Designing an antibody against a UPF0033 domain

The chemical problem at this site was a mixture of charge and grease. Arginines and acidic residues lay among leucines and valines, mostly on loops and helices, so a binder had to cover nonpolar surface while satisfying the polar groups it took from water. The target was a UPF0033 domain-containing protein from Actinomycetes, possibly a single domain of it, and the binder was an antibody Fv. Every structure and effect here was predicted, and none came from measurement.

Target sequence: MTGEVDLDARGLRCPLPVIELARLARDLPPGRTLVALADDPAAEADIPAWARMRGHTVTLERRGAHTAYVVVLG

Starting antibody: VH: EVQLLESGGGLVQPGGSLRLSCAASGFTFSSTNMAWVRQAPGKGLEWVSRITKDGGNTHYADSVKGRFTISRDNSKNTLYLQMNSLRAEDTAVYYCAGAGQSSYSGRPFYLPNVLVHWGQGTLVTVSS VL: DIQMTQSPSSLSASVGDRVTITCRASQSIYNLLAWYQQKPGKAPKLLIYKASKLQTGVPSRFSGSGSGTEFSLTISGLQPDDFATYYCQQIDDPPFTFGQGTKVEIK

Predicted starting complex, target first:
């Protein structure tokens, strides 16, 4: 992945990573890809659950100290 | 005005120990990830260690793992680096550095690993 | 660990020149790259974050570009204040490694 990180939420605890991601997504059209970083383990449940509720898809790219959440807006 | 003031550097023999302190002011220390970066004389910058704002997560460069311990006391706005089993190659200026926040119009964004605030450094010399 | 390789190691330039410094990562780091300026005897100063975003107070003659593995810092219209050493740093995964630095000297 050579893309751009749209949200760096490392160091933020649940529910802040998903709240900030949802705010960012609200103003963007379907088909857009967003990349968010988070290191709270709770985000691994929270972000996919939010994506399912909103009709988005999410792919997790795990890195050493955090996970990148690649979200395609529906 | 943001200030980071390192102290505790000096001359120490190989195998010795030294504790660095960094007094912080002018920003919300308890909301800021902190790091140590060192620079050997005439050499480039080397990242040493980082501690998250709540102290719950620490990382170290391989060259210092098991010998150095980063810690913080948020009630005293102070960052520490305990350096044990010192070697000649640890000779460097040690900088205290703090991550910044990216302001997004009325929202709390931050730059958790981008070093915005820097002290002027404290020299550690490890020599027989 | 993610290795950061800067080039050139040094360069000589005149006031008014356009100079470009490159930084390569051993793996993709998205746009998670910062550039710092350091003058002799001084602490580093942040210039650019997220590969291309100018830190507050940094002159607009500085610009950054790149993503993935290749990045550049460009100074358009070099000024006397710009003779310094420049470092890139990846901020994707610890250890958050620096490049080895590029010294910009007056010609």
């Amino acid at each position: 992945m050579t893309g751009e990180v749209d949200l760096d939420a490392r160091g933020l605890r649940c529910p802040l990573p998903v709240i900030e991601l949802a705010r960012l997504a609200r103003d963007l059209p379907p088909g857009r890809t967003l990349v968010a970083l988070a290191d709270d383990p709770a985000a691994e449940a929270d972000i996919p659950a939010w994506a399912r509720m909103r009709g988005h898809t999410v792919t997790l790219e795990r890195r050493g100290a955090h996970t990148a959440y690649v979200v395609v807006l529906g | 005005e943001v200030q980071l003031l390192e102290s505790g550097g000096g001359l120490v023999q190989p195998g010795g120990s030294l504790r660095l302190s960094c007094a912080a002011s002018g920003f919300t220390f308890s909301s800021t990830n902190m790091a140590w970066v060192r620079q050997a004389p005439g050499k480039g910058l080397e990242w040493v260690s980082r501690i998250t704002k709540d102290g719950g997560n620490t990382h170290y460069a391989d060259s210092v793992k098991g010998r150095f311990t980063i810690s913080r006391d948020n009630s005293k706005n102070t960052l520490y680096l305990q350096m044990n089993s010192l070697r000649a190659e640890d000779t460097a200026v040690y900088y205290c550095a703090g991550a910044g926040q990216s302001s997004y119009s009325g929202r709390p964004f931050y730059l958790p690993n981008v070093l915005v605030h820097w002290g002027q450094g404290t020299l550690v010399t490890v020599s027989s | 660990d993610i290795q950061m390789t800067q080039s050139p190691s040094s360069l000589s330039a005149s006031v008014g020149d356009r100079v470009t410094i490159t930084c390569r990562a051993s793996q993709s780091i998205y746009n998670l790259l910062a550039w710092y300026q350091q003058k002799p005897g001084k602490a580093p100063k942040l210039l650019i974050y997220k590969a291309s975003k100018l830190q507050t107070g940094v002159p607009s003659r500085f610009s950054g570009s790149g993503s993935g593995t290749e990045f550049s810092l460009t100074i358009s219209g070099l000024q006397p204040d710009d003779f310094a050493t420049y470092y890139c740093q990846q901020i994707d995964d610890p250890p958050f490694t620096f490049g080895q630095g590029t010294k910009v000297e007056i010609k």

Numbering runs sequentially along each chain. Each trial was compared with the template, meaning the best design so far.

Trial 1 combined heavy-chain F109Y in CDR-H3 with light-chain D92N and D93V in CDR-L3, and was predicted to be strongly deleterious. Phe109 had rested against target Glu20, Asp92 had formed a salt bridge with target Arg63, and Asp93 had hydrogen-bonded to the backbone of target Gly64 and Ala65. Removing both charges may have weakened this grip, but the variant could not be reliably placed.

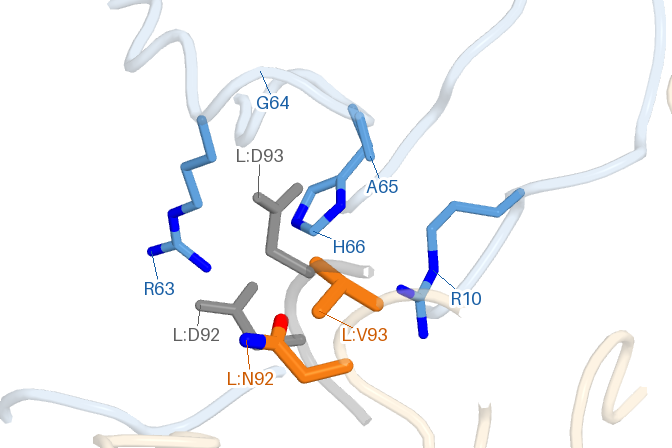
Light-chain D92N and D93V near target Arg10, Arg63 and His66, with old side chains gray, new ones orange and target residues blue. In every panel, a dashed line is a polar contact in that particular model; some don't hold up in repeat predictions, and the text doesn't count them.

In trial 2, heavy-chain Y110S (CDR-H3) and light-chain L32N (CDR-L1) were predicted to be highly deleterious. Tyr110 had lain against target Arg10 and Leu12, hydrogen-bonding to the Arg10 backbone, while Leu32 had covered target Val5 and Leu37. The polar replacements probably covered these surfaces poorly, although no dependable structure emerged.

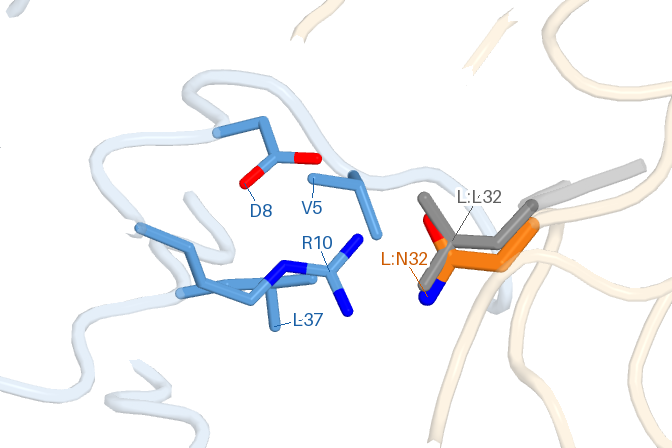
Light-chain L32N with target Val5, Asp8, Arg10 and Leu37.

Trial 3 paired heavy-chain R107K (CDR-H3) with light-chain Y30T (CDR-L1), a combination predicted to be deleterious. Arg107 had lacked a stable contact, whereas Tyr30 had spanned target Met1, Gly3, Val5, Arg63 and Ala68 and hydrogen-bonded to target Glu61. Threonine presumably lacked the reach for this arrangement; the new geometry was uncertain.

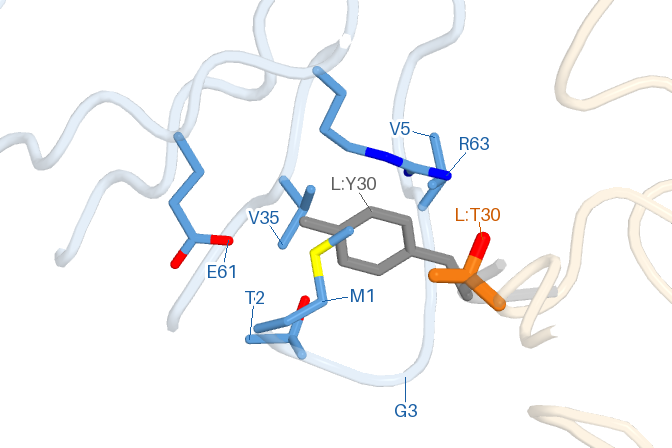
Light-chain Y30T with target Met1, Gly3, Val5, Glu61 and Arg63.

Light-chain N31Y and L32F, both in CDR-L1, made up trial 4 and were predicted to be severely deleterious. Asn31 had touched target Glu4 and hydrogen-bonded to the target Val5 backbone, beside Leu32. Adjacent rings may have crowded this spot, but no trustworthy complex showed it.

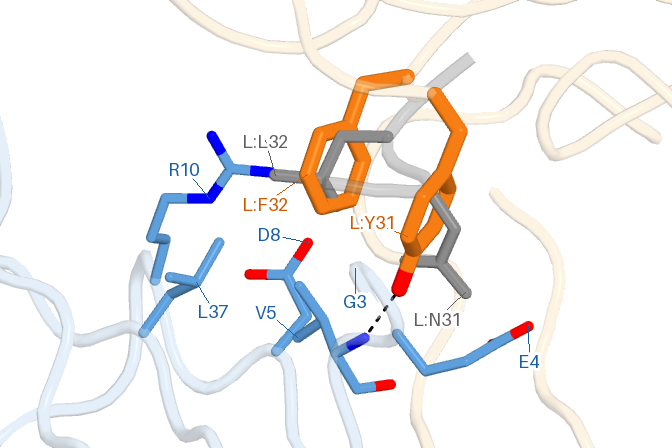
Light-chain N31Y and L32F with target Glu4, Val5 and Leu37.

For trial 5, heavy-chain F109R with light-chain N31L, the prediction was strongly deleterious. Arginine might have complemented target Glu20, but leucine lacked the amide with which Asn31 had bonded to the target backbone. Docking was too uncertain to assess either change.

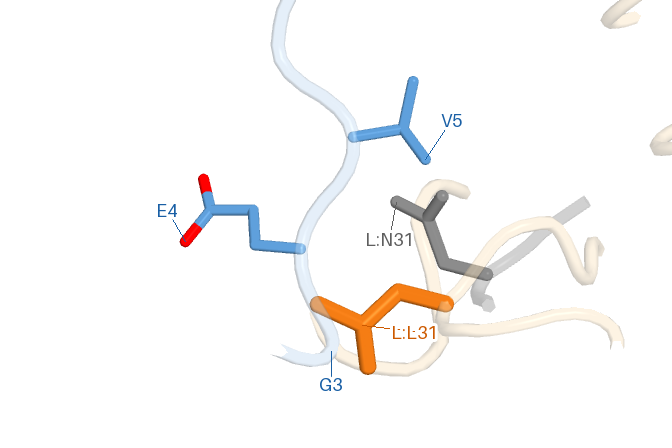
Light-chain N31L with target Gly3, Glu4 and Val5.

Trial 6 introduced light-chain L32Y and I91Y (CDR-L3), predicted together to be very deleterious. Ile91 had hydrogen-bonded to target Arg10 through its backbone, which a larger side chain could not directly improve. Crowding here or at target Val5 was plausible, though the variant's position remained unresolved.

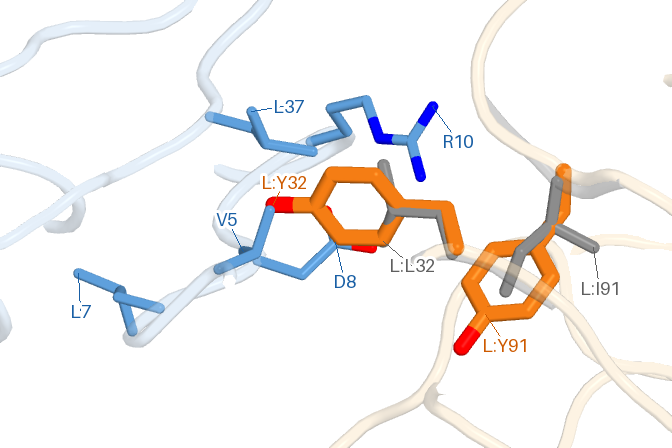
Light-chain L32Y and I91Y, laid onto the earlier pose, with target Val5, Arg10 and Leu37.

In trial 7, the CDR-H2 mutations heavy-chain K53F and D54Y were predicted to be deleterious. Phe53 pressed against target Gly11 and Leu12, which lysine had only grazed. Tyr54 lay against target Gly11 and Arg13, giving up aspartate's salt bridge to Arg13. Light-chain Tyr30 and Asp93 also lost contacts, so the added packing apparently did not repay the losses.

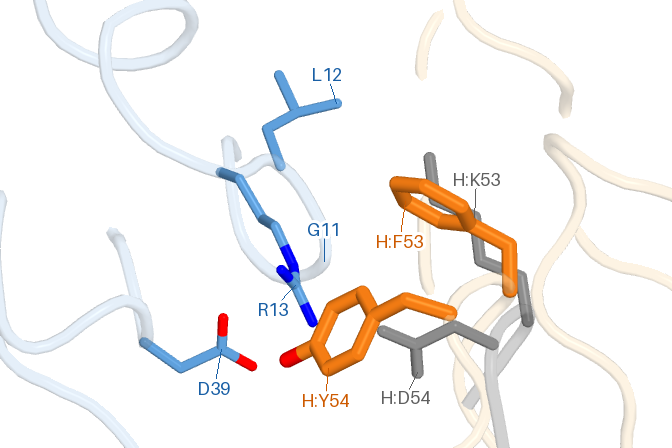
Heavy-chain K53F and D54Y with target Gly11, Leu12 and Arg13.

Trial 8 joined heavy-chain Y110W to light-chain I29V and Y30H in CDR-L1; the set was predicted to be deleterious. Trp110 kept the bond to the target Arg10 backbone and covered target Ala9, Gly11 and Leu12. His30, however, retained only target Gly3 and Val5, and Val29 lost a faint touch on target Arg63. Neighboring contacts also disappeared, suggesting a looser light chain.

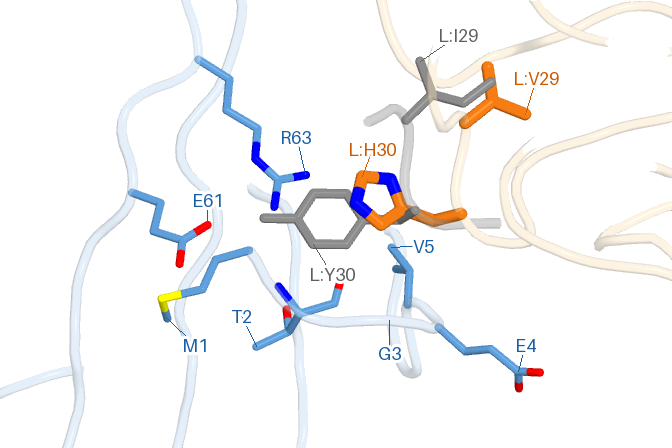
Light-chain Y30H and I29V with target Gly3, Val5, Glu61 and Arg63.

Heavy-chain Y110S and light-chain D92E, in trial 9, were predicted to be strongly deleterious. Serine removed the ring beside target Leu12, while glutamate lengthened the acid that had met target Arg63 and His66. Without a credible structure, the cause stayed open.

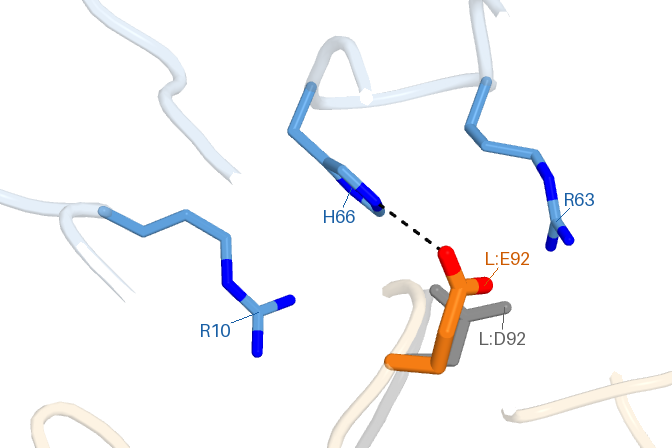
Light-chain D92E with target Arg10, Arg63 and His66.

Trial 10 brought heavy-chain Y110A together with light-chain L32W and F96Y (CDR-L3), and was predicted to be highly deleterious. Phe96 had only brushed target Arg10. The other mutations removed bulk near target Leu12 and added it near target Val5, perhaps leaving a gap and a clash, but no reliable placement was found.

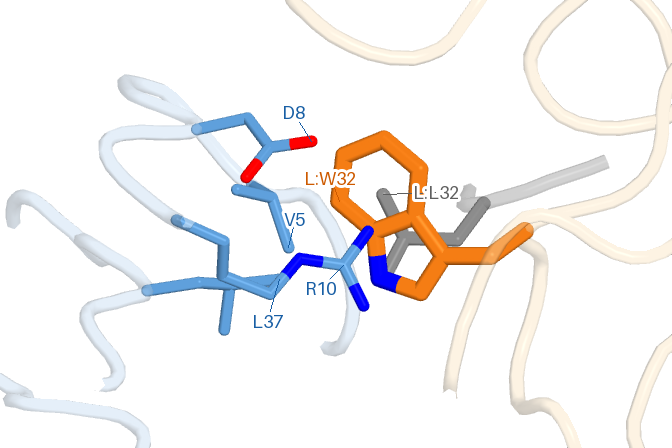
Light-chain L32W with target Val5, Asp8, Arg10 and Leu37.

In trial 11, heavy-chain R107F with light-chain L32F and D93G was predicted to be severely deleterious. Arg107 had no lasting contact to lose, but glycine removed Asp93's hydrogen-bonding side chain, and phenylalanine enlarged the residue facing target Val5. The complex was too poorly defined to separate these effects.

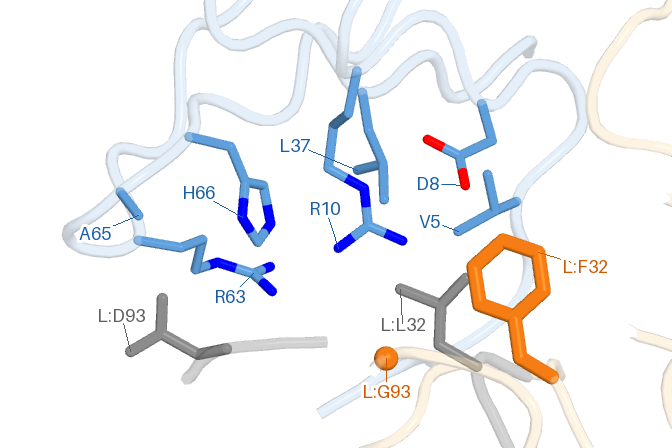
Light-chain L32F and D93G with target Val5, Leu37, Ala65 and His66.

Trial 12 made light-chain Y30T, L32E and D93Y, again predicted to be strongly deleterious. It shortened Tyr30, replaced Asp93's carboxylate with a ring, and put a charge where leucine had met target Val5 and Leu37. Burying that charge would probably be costly, although the binding geometry was unresolved.

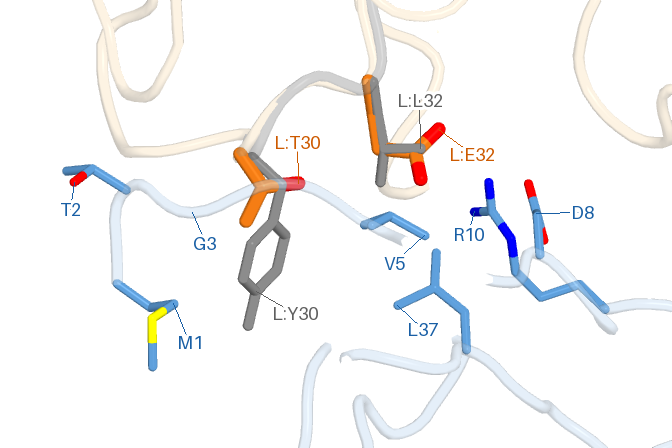
Light-chain Y30T and L32E, laid onto the earlier pose, with target Gly3, Val5 and Leu37.

Trial 13 made heavy-chain F109L and Y110R, which were predicted to be beneficial. Leu109 gave up the contact with target Glu20, and heavy-chain Pro112 left target Arg10. Arg110 hydrogen-bonded to the backbones of target Asp8 and Arg10 while lying against Asp8 and Leu12. Its long stem and polar tip seemed suited to this mixed surface, though neither mutation was tested alone. The pair entered the template.

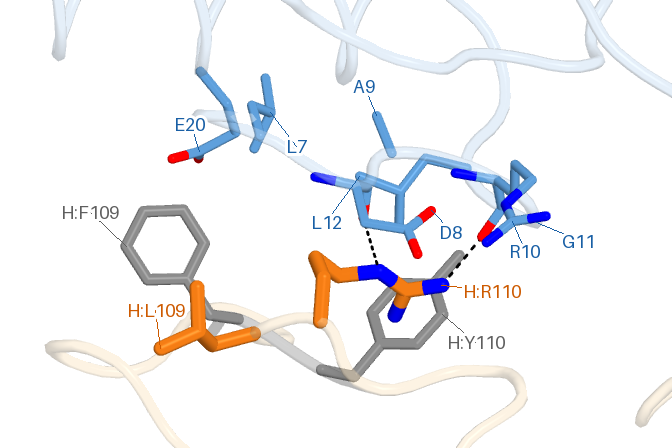
Heavy-chain Y110R and F109L with target Asp8, Arg10, Leu12 and Glu20.

In trial 14, heavy-chain K53H and D54Y were predicted to be beneficial and were carried forward. In the preceding template, Lys53 had only skimmed target Gly11, and Asp54 had already lost its salt bridge. Now His53 packed against target Leu12 and hydrogen-bonded to the target Arg13 backbone, while Tyr54 lay against Arg13. The antibody shifted: heavy-chain Asn33 and Thr52 reached target Gly11, and heavy-chain Asn57 reached target Asp39, while Arg110 lost its bonds to the target backbone. D54Y had also appeared in trial 7, so the difference may have come from histidine's hydrogen bonding, the changed template, or both.

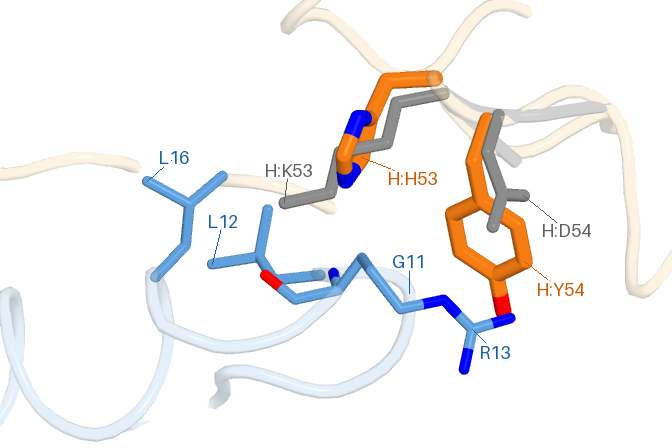
Heavy-chain K53H and D54Y with target Gly11, Leu12 and Arg13, the old binder laid onto the new pose.

Trial 15 combined heavy-chain Y54D with P108R in CDR-H3 and was predicted to be very deleterious. Asp54 did not recover a salt bridge with target Arg13. Pro108's backbone bond to target Arg23 vanished, and Arg108 only grazed target Glu20. The antibody moved, regaining some older contacts but losing its hold on target Gly11 and Leu12 through Asn33, Thr52 and His53, which likely mattered more.

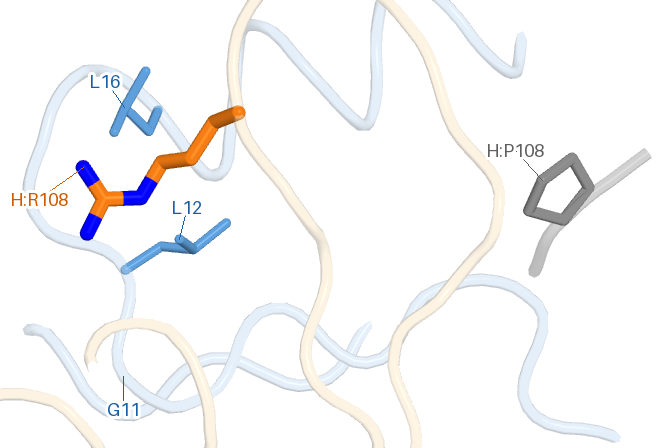
Heavy-chain P108R with target Gly11, Leu12 and Leu16, the old binder laid onto the new pose.

Heavy-chain S105D (CDR-H3) and light-chain L32N, in trial 16, were predicted to be highly deleterious. Neither serine nor aspartate at 105 engaged the target steadily. Asn32 made only glancing contact with target Val5, where leucine had packed, suggesting that this position needed a nonpolar side chain.

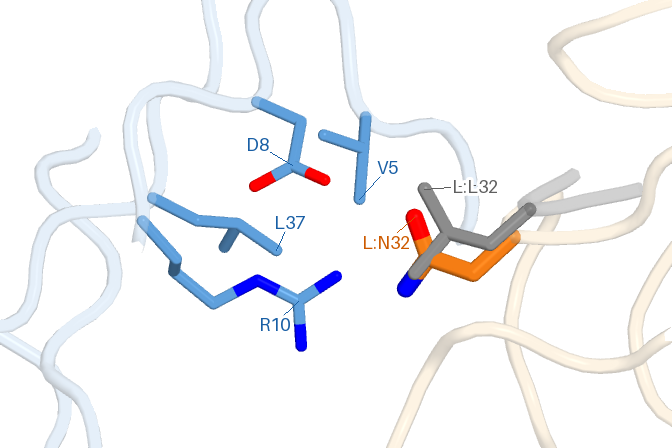
Light-chain L32N with target Val5, Asp8, Arg10 and Leu37.

For trial 17, heavy-chain Y54N and R107G, the predicted effect was deleterious. Asn54 lost tyrosine's contact with target Arg13. Arg107 had by now formed a salt bridge with target Asp27, despite lying against the like-charged target Arg26, and glycine could not replace it. The antibody shifted much as in trial 15, consistent with Tyr54 helping to hold its orientation.

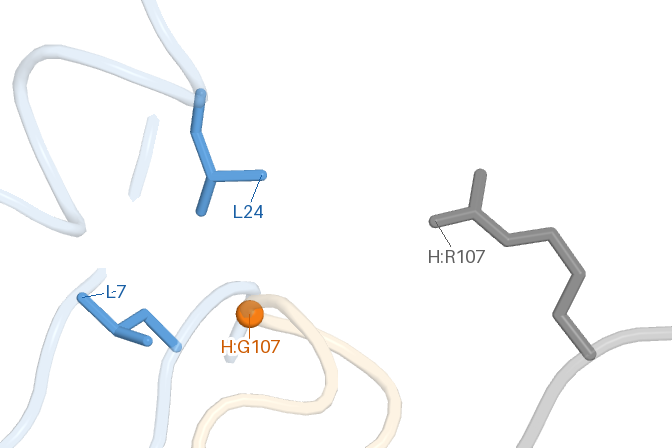
Heavy-chain R107G with target Leu7 and Leu24, the old binder laid onto the new pose.

Trial 18 combined heavy-chain S102T (CDR-H3) with light-chain Y30T and D92E; it was predicted to be beneficial and became the template. Position 102 remained without steady contact. Thr30 touched target Gly3 where tyrosine had touched target Met1, Glu92 kept the backbone bond to target Arg10, and heavy-chain Arg110 gained a backbone bond to target Glu20. These small changes did not clearly explain the gain. Y30T and D92E had featured in unfavorable trials, but Tyr30 and Asp92 had since shed most of their contacts, perhaps making them easier to replace.

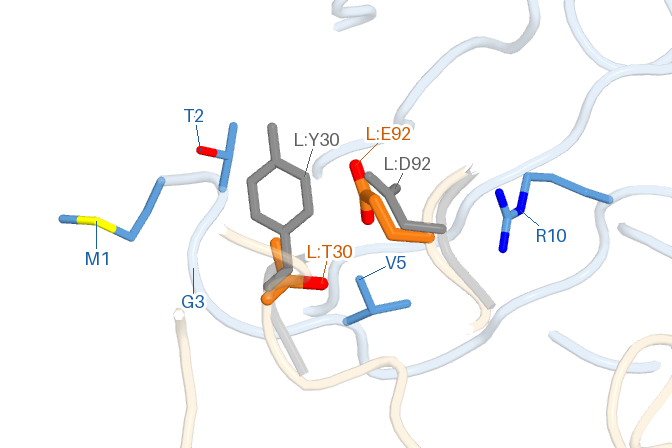
Light-chain Y30T and D92E with target Met1, Gly3 and Arg10.

The best design carried heavy-chain K53H, D54Y, S102T, F109L and Y110R with light-chain Y30T and D92E. It was predicted to be far better than the start, with a confidently modelled interface.

Final antibody: VH: EVQLLESGGGLVQPGGSLRLSCAASGFTFSSTNMAWVRQAPGKGLEWVSRITHYGGNTHYADSVKGRFTISRDNSKNTLYLQMNSLRAEDTAVYYCAGAGQTSYSGRPLRLPNVLVHWGQGTLVTVSS VL: DIQMTQSPSSLSASVGDRVTITCRASQSITNLLAWYQQKPGKAPKLLIYKASKLQTGVPSRFSGSGSGTEFSLTISGLQPDDFATYYCQQIEDPPFTFGQGTKVEIK

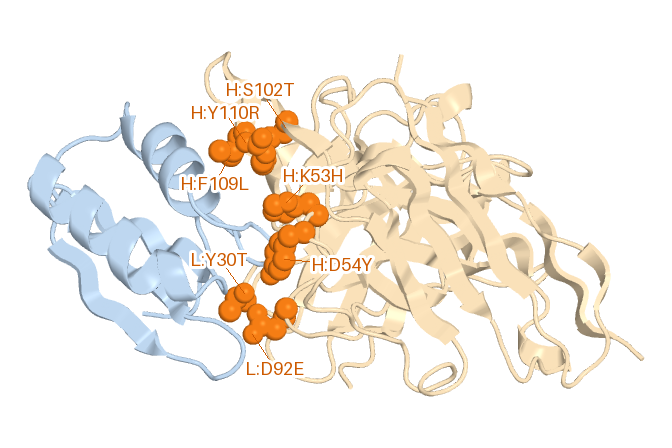
The final complex, with the target pale blue, the binder pale orange and side chains that differ from the start as orange spheres.

Overall, the predictions favored gripping the target loop from Asp8 to Arg13 with both packing and backbone hydrogen bonds. On the heavy chain, this meant a polar ring at 53, an aromatic at 54, Pro112 for packing, and asparagines at 33 and 113. Arginine at 110 covered target Leu12 and Leu16 and formed a salt bridge with target Glu20, while Arg107 paired with target Asp27; they tolerated nearby target Arg23 and Arg26, respectively.

On the light chain, the predictions favored Asn31 and Leu32 against target Val5, with the backbones of 91 and 92 holding target Arg10. They argued against aromatic or polar replacements for light-chain Leu32, small residues at heavy-chain 110, and removing heavy-chain Tyr54 once it was engaged. Because mutations always came in groups, these preferences remained inferences, and some depended on the template.